# A nanobody against ThiS, swap by swap

The starting design is a nanobody (VHH) that rests all three of its CDR loops against strands and loops of its target, the thiamine biosynthesis protein ThiS from Xanthomonadaceae. All structures here are computed, so every effect on binding is a prediction rather than a measurement.

Target sequence: MKVEVSLFGAFRGHEPGDRVALTLPEGARVAELREALTQHAQVHWPAAGSALLKYSAFASQSDVLREADALPADGQMAVLPPVSGG

Starting binder: EVQLVESGGGVVQPGGSLRLSCAASGFPLSTKFTYWYRQAAGIERELIASIILGRWIDYVDSVKGRFTISRDNSENTMYLQMNSLRAEDTGLYYCAALKNLRNPIDRSNYYWGQGTLVTVSS

The two are predicted to dock like this:
């Protein structure tokens, strides 16, 4: 499945258009998206940026999603860095 | 119809405070990605604060610690409390709401208010 992740807060500026496109297995959940985005970021972003993904929230257009939640059918996601970083 | 109406702008001295309001109609603010932007003369609009889905809040570094975004769901109104104002904070302040996640950098993918002017006189 194709998923497009819009980047917010401290994640802005790492990708053209503040978006990244990822291909995930069908039926992927937020956990699989977090891992795929983390692997992408480890290659393309500064280390401080990729480290934040462990603690970040993932949202659809209408909801903040939990790790086990299915990804929305429209494939449109947002990643939100932690409100209070460690 | 969707409407955003800013108010609360004015002239203040450096070090002063203002509270801006953004009254929304046609959608609940709690269900949207919502923002404050500002535009100084001759410069592009810049993002200054976000409140996303009613609970994720972020600020750009230049306003962190001085500005506070908040929301009143019963009034469907978003606020920007601006403290310790400086001359560089002068500009036209807009509230905005993202229509959808497909094009988050495309300004046509946002609802915009008409803006409220803040002048910090040195």
């Amino acid at each position: 499945m194709k998923v497009e992740v819009s980047l917010f807060g401290a994640f802005r500026g790492h990708e053209p258009g503040d978006r990244v496109a990822l291909t995930l297995p069908e039926g992927a959940r937020v956990a699989e998206l977090r891992e795929a985005l983390t692997q992408h970021a480890q290659v393309h972003w500064p280390a401080a940026g990729s480290a934040l993904l462990k603690y970040s929230a993932f949202a659809s257009q209408s909801d903040v999603l939990r790790e086990a939640d299915a990804l929305p059918a429209d494939g449109q996601m947002a990643v939100l860095p932690p409100v209070s970083g460690g | 119809e969707v409407q955003l109406v800013e108010s609360g702008g004015g002239v203040v001295q450096p070090g002063g405070s203002l509270r801006l309001s953004c009254a929304a109609s046609g959608f609940p603010l709690s269900t949207k990605f919502t923002y404050w932007y500002r535009q100084a003369a001759g410069i592009e609009r810049e993002l200054i604060a976000s409140i996303i889905l009613g609970r994720w809040i972020d600020y750009v570094d230049s306003v962190k610690g001085r500005f506070t975004i908040s929301r009143d769901n019963s009034e469907n109104t978003m606020y920007l409390q601006m403290n310790s104002l400086r001359a560089e904070d002068t500009g036209l302040y807009y509230c905005a709401a993202l229509k959808n996640l497909r094009n988050p950098i495309d300004r046509s993918n946002y609802y915009w208010g008409q803006g409220t002017l803040v002048t910090v006189s040195s």

Numbering is sequential along each chain and follows no antibody scheme. Residues belong to the binder unless marked as the target's.

In CDR1, Phe33 lies against target Phe8 and Ala78. In CDR2, Ile52 meets target Phe8 and Leu80, and Leu53 meets target Ser62 and Asp63. Trp56 covers target Leu80 and Val83 and hydrogen-bonds to the backbone of target Pro81.

In CDR3, Leu101 nestles among target Phe8, Gln61, Gln76, Met77 and Ala78, while its backbone hydrogen-bonds to target Ser6, Arg19 and Gln61. Arg102, Pro104 and Ile105 continue along target Gly17 to Arg19.

Each variant is compared with the reference, meaning the best design so far.

## CDR2 and CDR3 around target Gln61 to Val64

Briefly, what does p.Leu53Arg/p.Arg102His do to binding?

Prediction: It impairs it severely. In the reference, Leu53 rests on target Ser62 and Asp63, while Arg102 lies against target Gln76 and bonds through its backbone to target Arg19. The variant cannot be placed reliably on the target, so its contacts are unknown, and neither swap can be blamed alone.

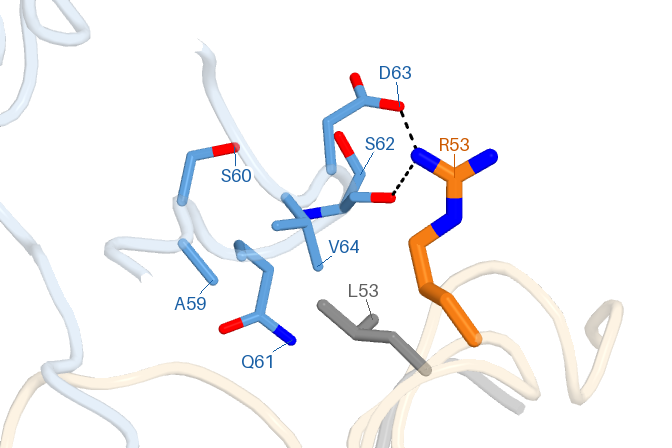
The p.Leu53Arg swap beside target Ser62 and Asp63, with the old side chain gray, the new one orange and target residues blue. These views use one predicted model apiece and draw its polar contacts as dashes; the text follows the consensus of the predictions, so the two can differ.

Is p.Trp56Tyr harmful or helpful to the complex?

Prediction: Neither; it is roughly neutral, and Trp56 stays. Tyrosine still meets target Leu80 but trades target Val83 and the Pro81 hydrogen bond for target Ala57 and Val64. Leu101 also loses its backbone bond to target Gln61. The new ring's packing may offset these losses.

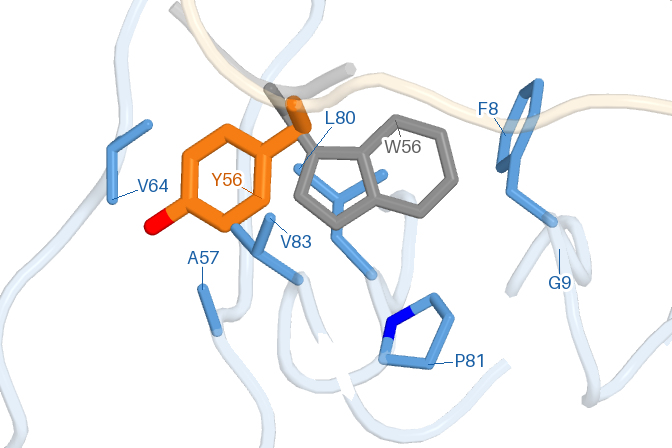
The p.Trp56Tyr swap among target Ala57, Val64, Leu80, Pro81 and Val83.

Does p.Asn100Ser reduce the binder's affinity for the target?

Prediction: No, it leaves it about as it is. Both small polar side chains only graze target Gln61, so there is probably little to gain or lose. The reference is unchanged.

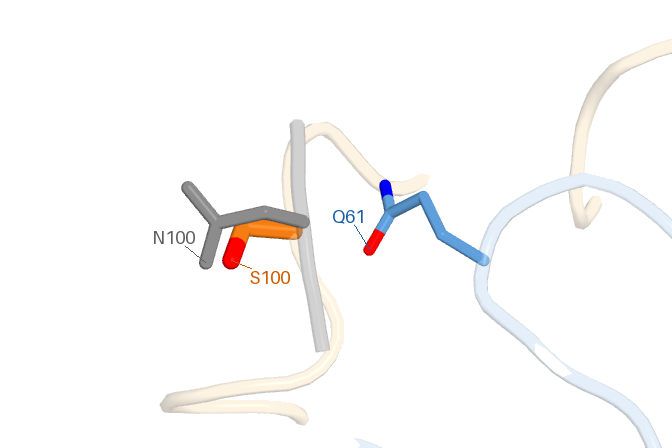
The p.Asn100Ser swap near target Gln61.

What is the verdict on p.Leu53Tyr: tighter, looser or the same binding?

Prediction: Looser. Leucine fits against target Ser62 and Asp63, whereas the tyrosine variant has no dependable modeled position. A bulky, rigid ring may be hard to accommodate beside this loop.

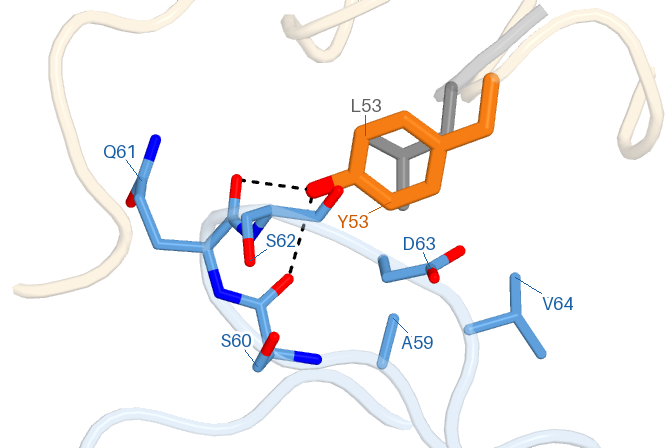
The p.Leu53Tyr swap alongside target Ala59 to Val64.

How does the p.Leu53Thr variant bind compared with the reference?

Prediction: It binds more weakly. Its placement is also uncertain, but the shorter, more polar threonine may fail to reproduce leucine's contact with target Ser62 and Asp63. With both a larger and a smaller residue faring worse, the site seems to favor leucine's shape.

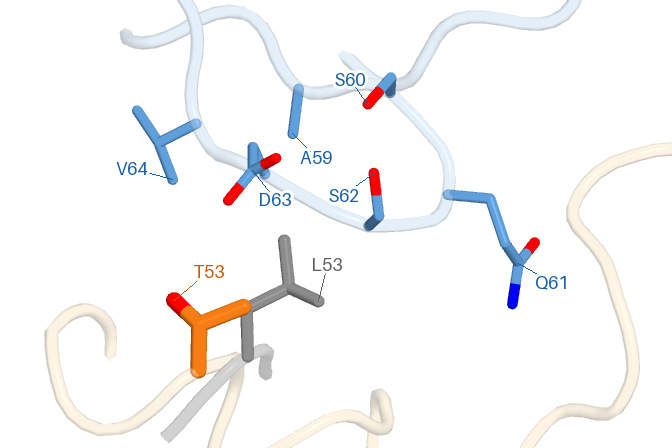
The p.Leu53Thr swap alongside target Ala59 to Val64.

## The surface around target Phe8 and Arg19

Claim: the p.Asn103Gly variant is a better binder than the reference. Agree or disagree?

Prediction: Disagree; it binds worse. Asn103 only brushes target Arg19, and the variant yields no trustworthy arrangement, so contacts do not explain the loss. Glycine might make CDR3 too flexible.

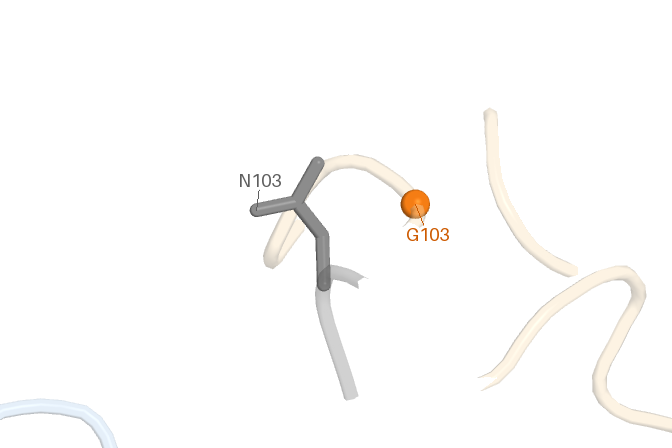
The p.Asn103Gly swap, with no target residue close enough to be drawn.

In brief, how does p.Phe33Leu affect binding?

Prediction: It impairs it greatly. Phe33 sits against target Phe8 and Ala78, and with leucine there the complex cannot be modeled with confidence. Since leucine is also hydrophobic, the size and flat face of the ring probably matter.

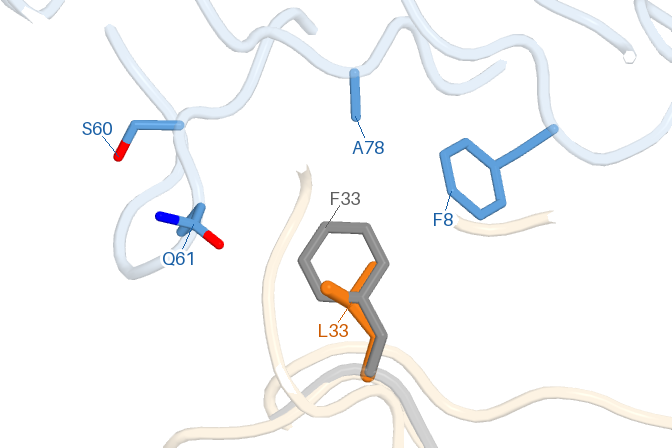
The p.Phe33Leu variant laid onto the earlier design's pose, near target Phe8, Gln61 and Ala78.

Does p.Arg102Ala harm or help the complex?

Prediction: Neither, and Arg102 is retained. Alanine keeps the backbone hydrogen bond to target Arg19, which needs no long side chain. Contact with target Gln76 disappears, as does that between Pro104 and target Arg19, apparently at little cost.

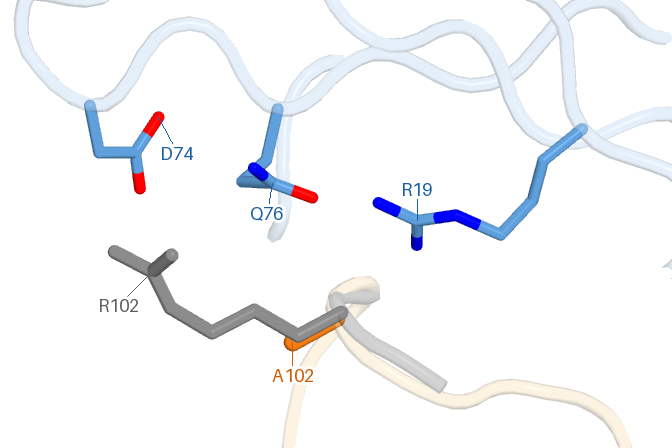
The p.Arg102Ala swap near target Arg19, Asp74 and Gln76.

Does p.Pro104His lower affinity for the target?

Prediction: No, it raises it. Proline simply leans on target Arg19. Histidine lies against target Ser6, Phe8 and Asp18, and hydrogen-bonds to target Ser6 and the backbones of target Leu7 and Asp18. A flat ring bearing polar nitrogens seems well suited to this partly aromatic, partly polar patch. This variant becomes the reference.

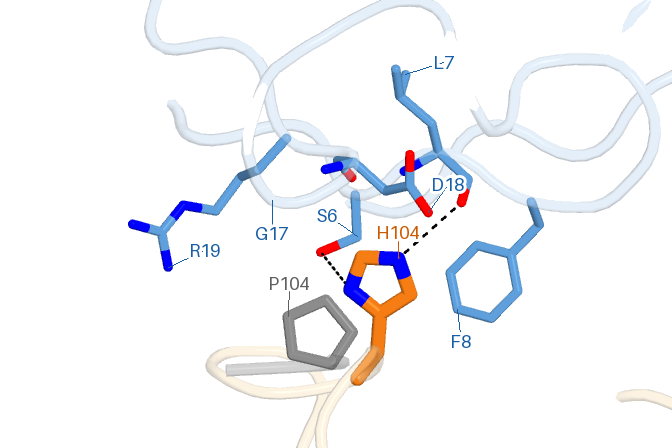
The p.Pro104His swap among target Ser6, Leu7, Phe8, Asp18 and Arg19.

Tighter, looser or the same: what is the verdict on p.Tyr35Asp?

Prediction: Tighter. Tyr35 in CDR1 scarcely reaches target Phe8, and aspartate makes no lasting contact with the target. Elsewhere, Trp56 gains contact with target Gly9, while His104 loses its bond to the backbone of target Asp18. The benefit may be indirect, with removal of a bulky ring letting neighbors settle. Asp35 joins His104 in the reference.

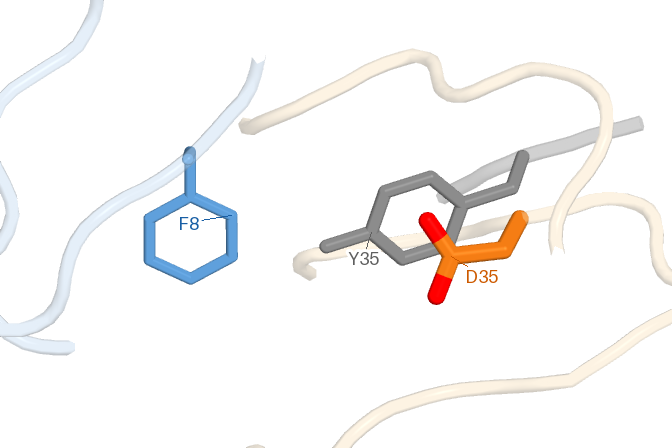
The p.Tyr35Asp swap near target Phe8.

## The rim and the hydrophobic center

How does the p.Arg55Val/p.Asn100Arg variant bind relative to the reference?

Prediction: It binds more tightly. Arg55 lies against target Val64, which valine only skims, and position 100 stays in marginal contact with target Gln61. Target Arg19 gains a hydrogen bond from Asn103 and loses one with the Leu101 backbone. These shifts offer no clear explanation, and neither swap can be credited alone. Both are carried into the reference.

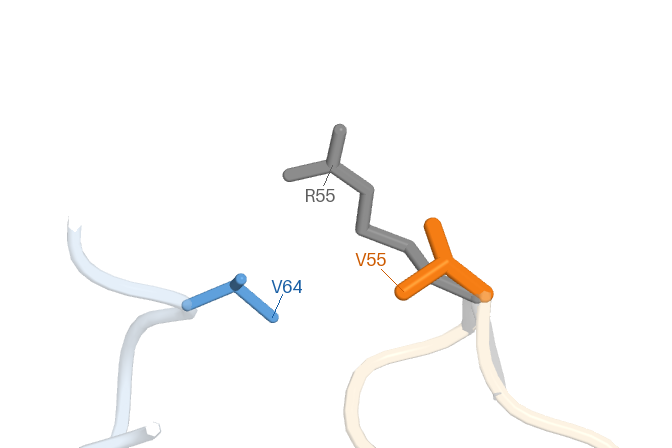
The p.Arg55Val swap beside target Val64.

Claim: p.Leu101Tyr/p.His104Asn makes a better binder than the reference. Agree or disagree?

Prediction: Disagree; it binds far worse. Leu101 fills a site lined by target Phe8, Ser60, Gln61 and Gln76 to Ala78, while His104 bonds to the backbone of target Leu7. The variant has no reliable placement. Tyrosine may crowd the first site and asparagine may underfill the second, but their effects cannot be separated.

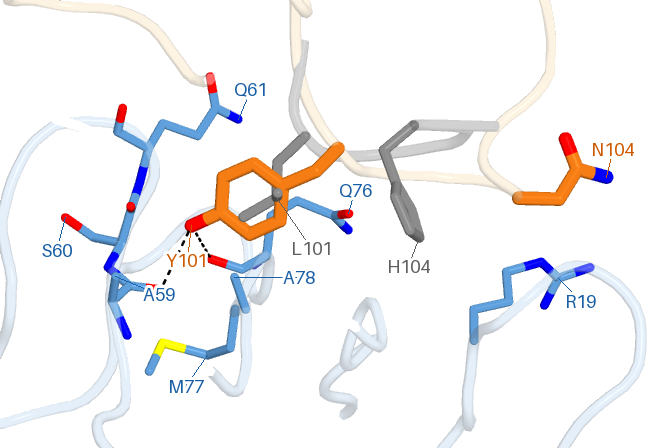
The p.Leu101Tyr/p.His104Asn variant, with target Arg19, Gln61 and Gln76 to Ala78.

Briefly, what happens to binding with p.Trp56Thr?

Prediction: It is impaired. Trp56 now spans target Gly9, Leu80, Pro81 and Val83 and bonds to the backbone of target Pro81. Threonine retains only target Leu80. Tyrosine gives up the same hydrogen bond in an earlier reference without evident cost, so lost aromatic surface is the likelier cause.

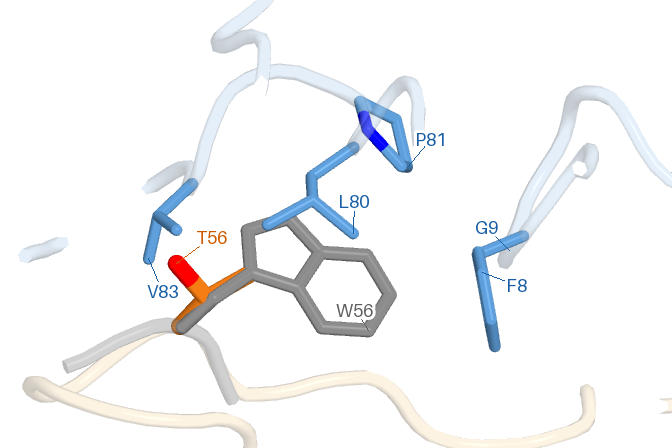
The p.Trp56Thr swap among target Gly9, Leu80, Pro81 and Val83.

Is p.Phe33Asp/p.Arg102Lys harmful or helpful to the complex?

Prediction: Very harmful. In the reference, Phe33 contacts target Phe8, Gln61 and Ala78. Arg102 touches target Gln76 and now forms a salt bridge with target Glu4, despite the like charge of target Arg19 nearby. The variant's position is uncertain. Given the earlier single swaps, replacing the ring with a charge in a hydrophobic site is the stronger suspect, though lysine may contribute.

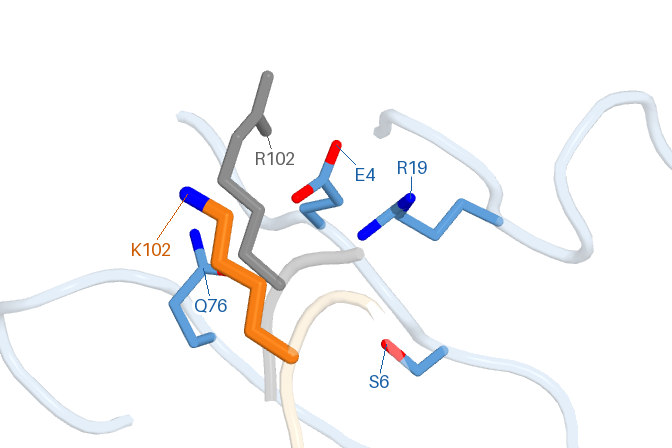
The p.Arg102Lys swap near target Glu4, Ser6, Arg19 and Gln76.

## Along CDR3

Does p.Leu98Phe reduce the binder's affinity?

Prediction: Yes, sharply. Leucine hardly reaches target Gln61, whereas phenylalanine presses against target Phe8. However, Lys99 loses its backbone bond to target Gln61, and Arg102 its salt bridge to target Glu4. The larger ring may gain its contact by displacing the rest of the loop.

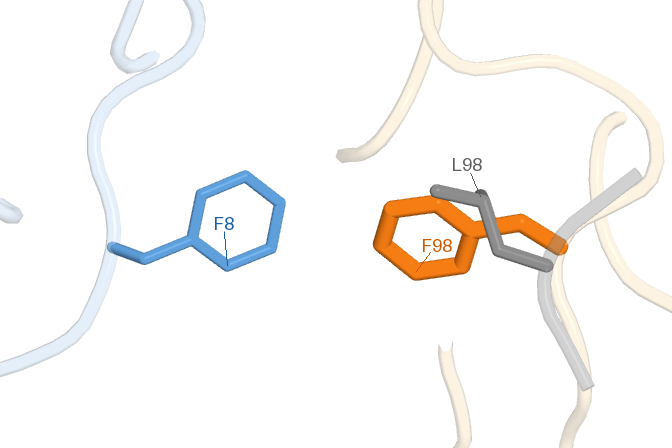
The p.Leu98Phe swap beside target Phe8.

What is the verdict on p.Ile105His: tighter, looser or unchanged?

Prediction: Looser. Isoleucine lies across target Gly17 and Asp18. Histidine keeps contact with target Gly17 and bonds to its backbone, but leaves target Asp18. The new hydrogen bond may not repay the lost packing and the cost of stripping water from a polar ring.

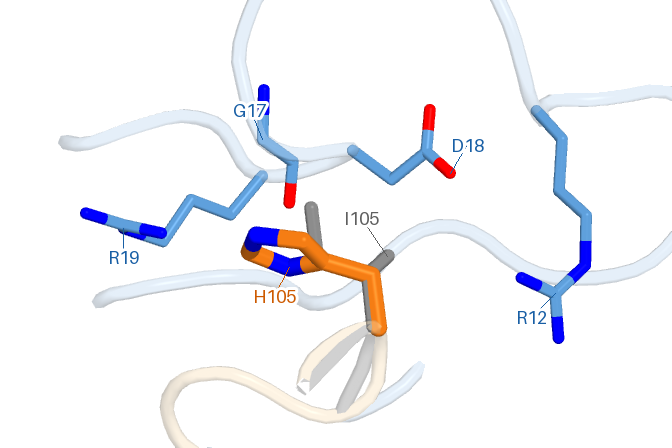
The p.Ile105His swap near target Arg12, Gly17 and Asp18.

How does binding by p.His104Leu/p.Ile105Phe compare with the reference?

Prediction: It is weaker. Leu104 still meets target Ser6 and Phe8 but gives up target Asp18 and the bond to the target Leu7 backbone. Phe105 touches the same residues as isoleucine. Leu101 also loses its backbone bond to target Ser6, and Arg102 parts from target Glu4 and Gln76. Losing histidine's polar anchor may shift the loop, although the bulkier Phe105 could do so too.

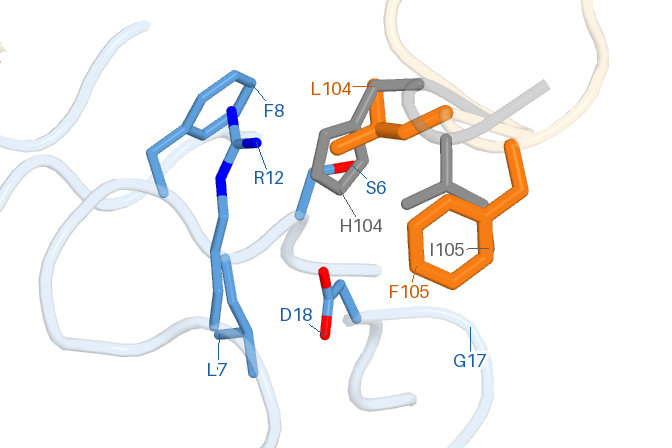
The p.His104Leu/p.Ile105Phe variant, with target Ser6 to Phe8, Gly17 and Asp18.

Claim: p.Val55Arg/p.His104Pro, which restores two starting residues, binds better than the reference. Agree or disagree?

Prediction: Disagree; it binds worse. Arg55 regains target Val64, and Leu47 picks up target Arg12. Proline covers target Ser6, Phe8 and Asp18 as histidine does, but cannot bond to target Leu7. Also lost are the bonds from Lys99, Leu101 and Arg102 to target Gln61, Ser6 and Glu4, respectively. This fits the earlier gain from histidine, though position 55 may share responsibility.

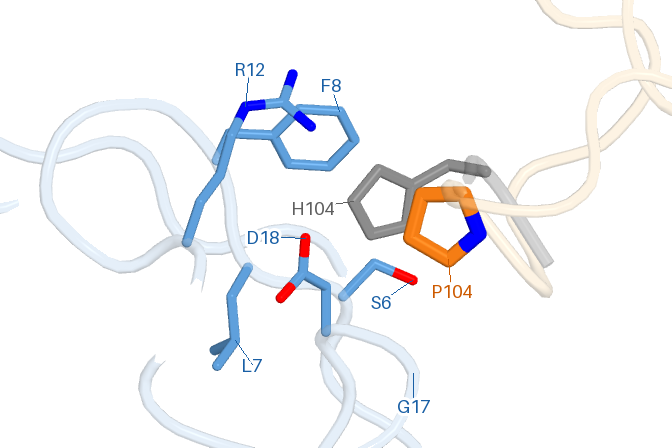
The p.His104Pro swap among target Ser6, Leu7, Phe8 and Asp18.

In short, what does p.Val55Leu/p.Lys99Thr do to binding?

Prediction: It impairs it severely. Leu55 makes fuller contact with target Val64 than valine does, and Thr99 preserves the backbone bond to target Gln61. The contacts do not account for so large a loss, and neither swap is tested alone.

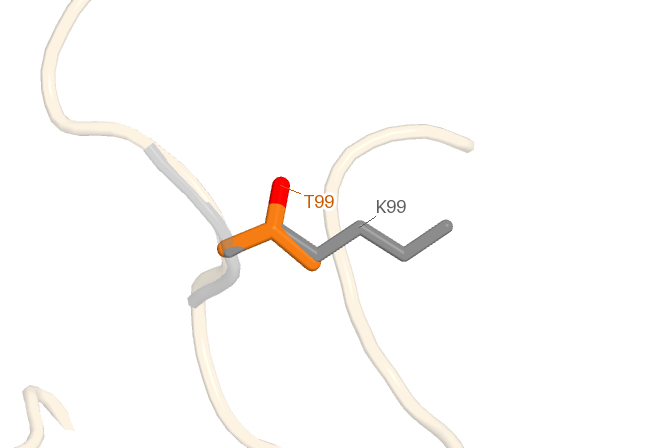
The p.Lys99Thr swap, with no target residue near enough to be drawn.

## The whole interface

The best design carries p.Tyr35Asp/p.Arg55Val/p.Asn100Arg/p.Pro104His. It is predicted to bind far better than the starting design, and its interface is modeled with confidence.

Final binder: EVQLVESGGGVVQPGGSLRLSCAASGFPLSTKFTDWYRQAAGIERELIASIILGVWIDYVDSVKGRFTISRDNSENTMYLQMNSLRAEDTGLYYCAALKRLRNHIDRSNYYWGQGTLVTVSS

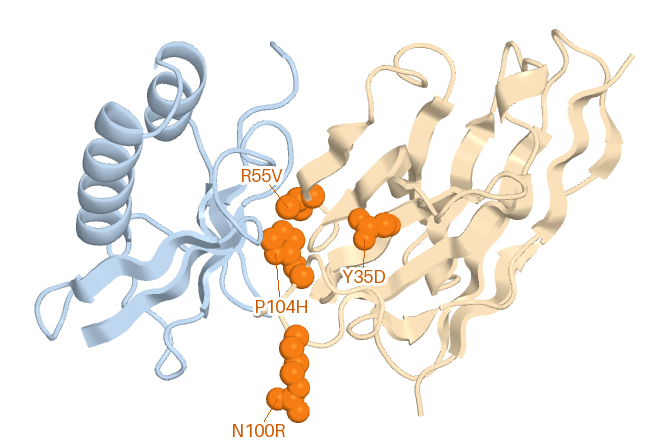
The whole final complex, with the target pale blue, the binder pale orange and side chains that differ from the start as orange spheres.

The predictions favor a hydrophobic center over target Phe8, Ala78 and Leu80, built from Phe33, Ile52, Leu101 and a large aromatic residue at 56. Ile52 is never varied and Leu101 changes only in a pair, so their case rests mainly on contacts. At the edges, the preferred side chains are aliphatic: leucine at 53 against target Ser62 and Asp63, and isoleucine at 105 against target Gly17 and Asp18.

CDR3 supplies most of the polar anchors. Histidine is favored at 104, where it both packs and bonds to the target backbone. The backbones of Lys99 and Leu101 hold target Gln61, Leu101 also holds target Ser6, and Asn103 reaches target Arg19. Arg102 pairs with target Glu4, though alanine is tolerated there in the starting design. Asp35 and the combination of Val55 with Arg100 are favored despite little direct contact.

The predictions argue against removing the rings at 33 or 56, replacing Leu53 or Ile105, putting phenylalanine at 98 or glycine at 103, and combining Leu55 with Thr99. Above all, they favor keeping the hydrophobic center and CDR3's anchoring intact over adding a single new contact.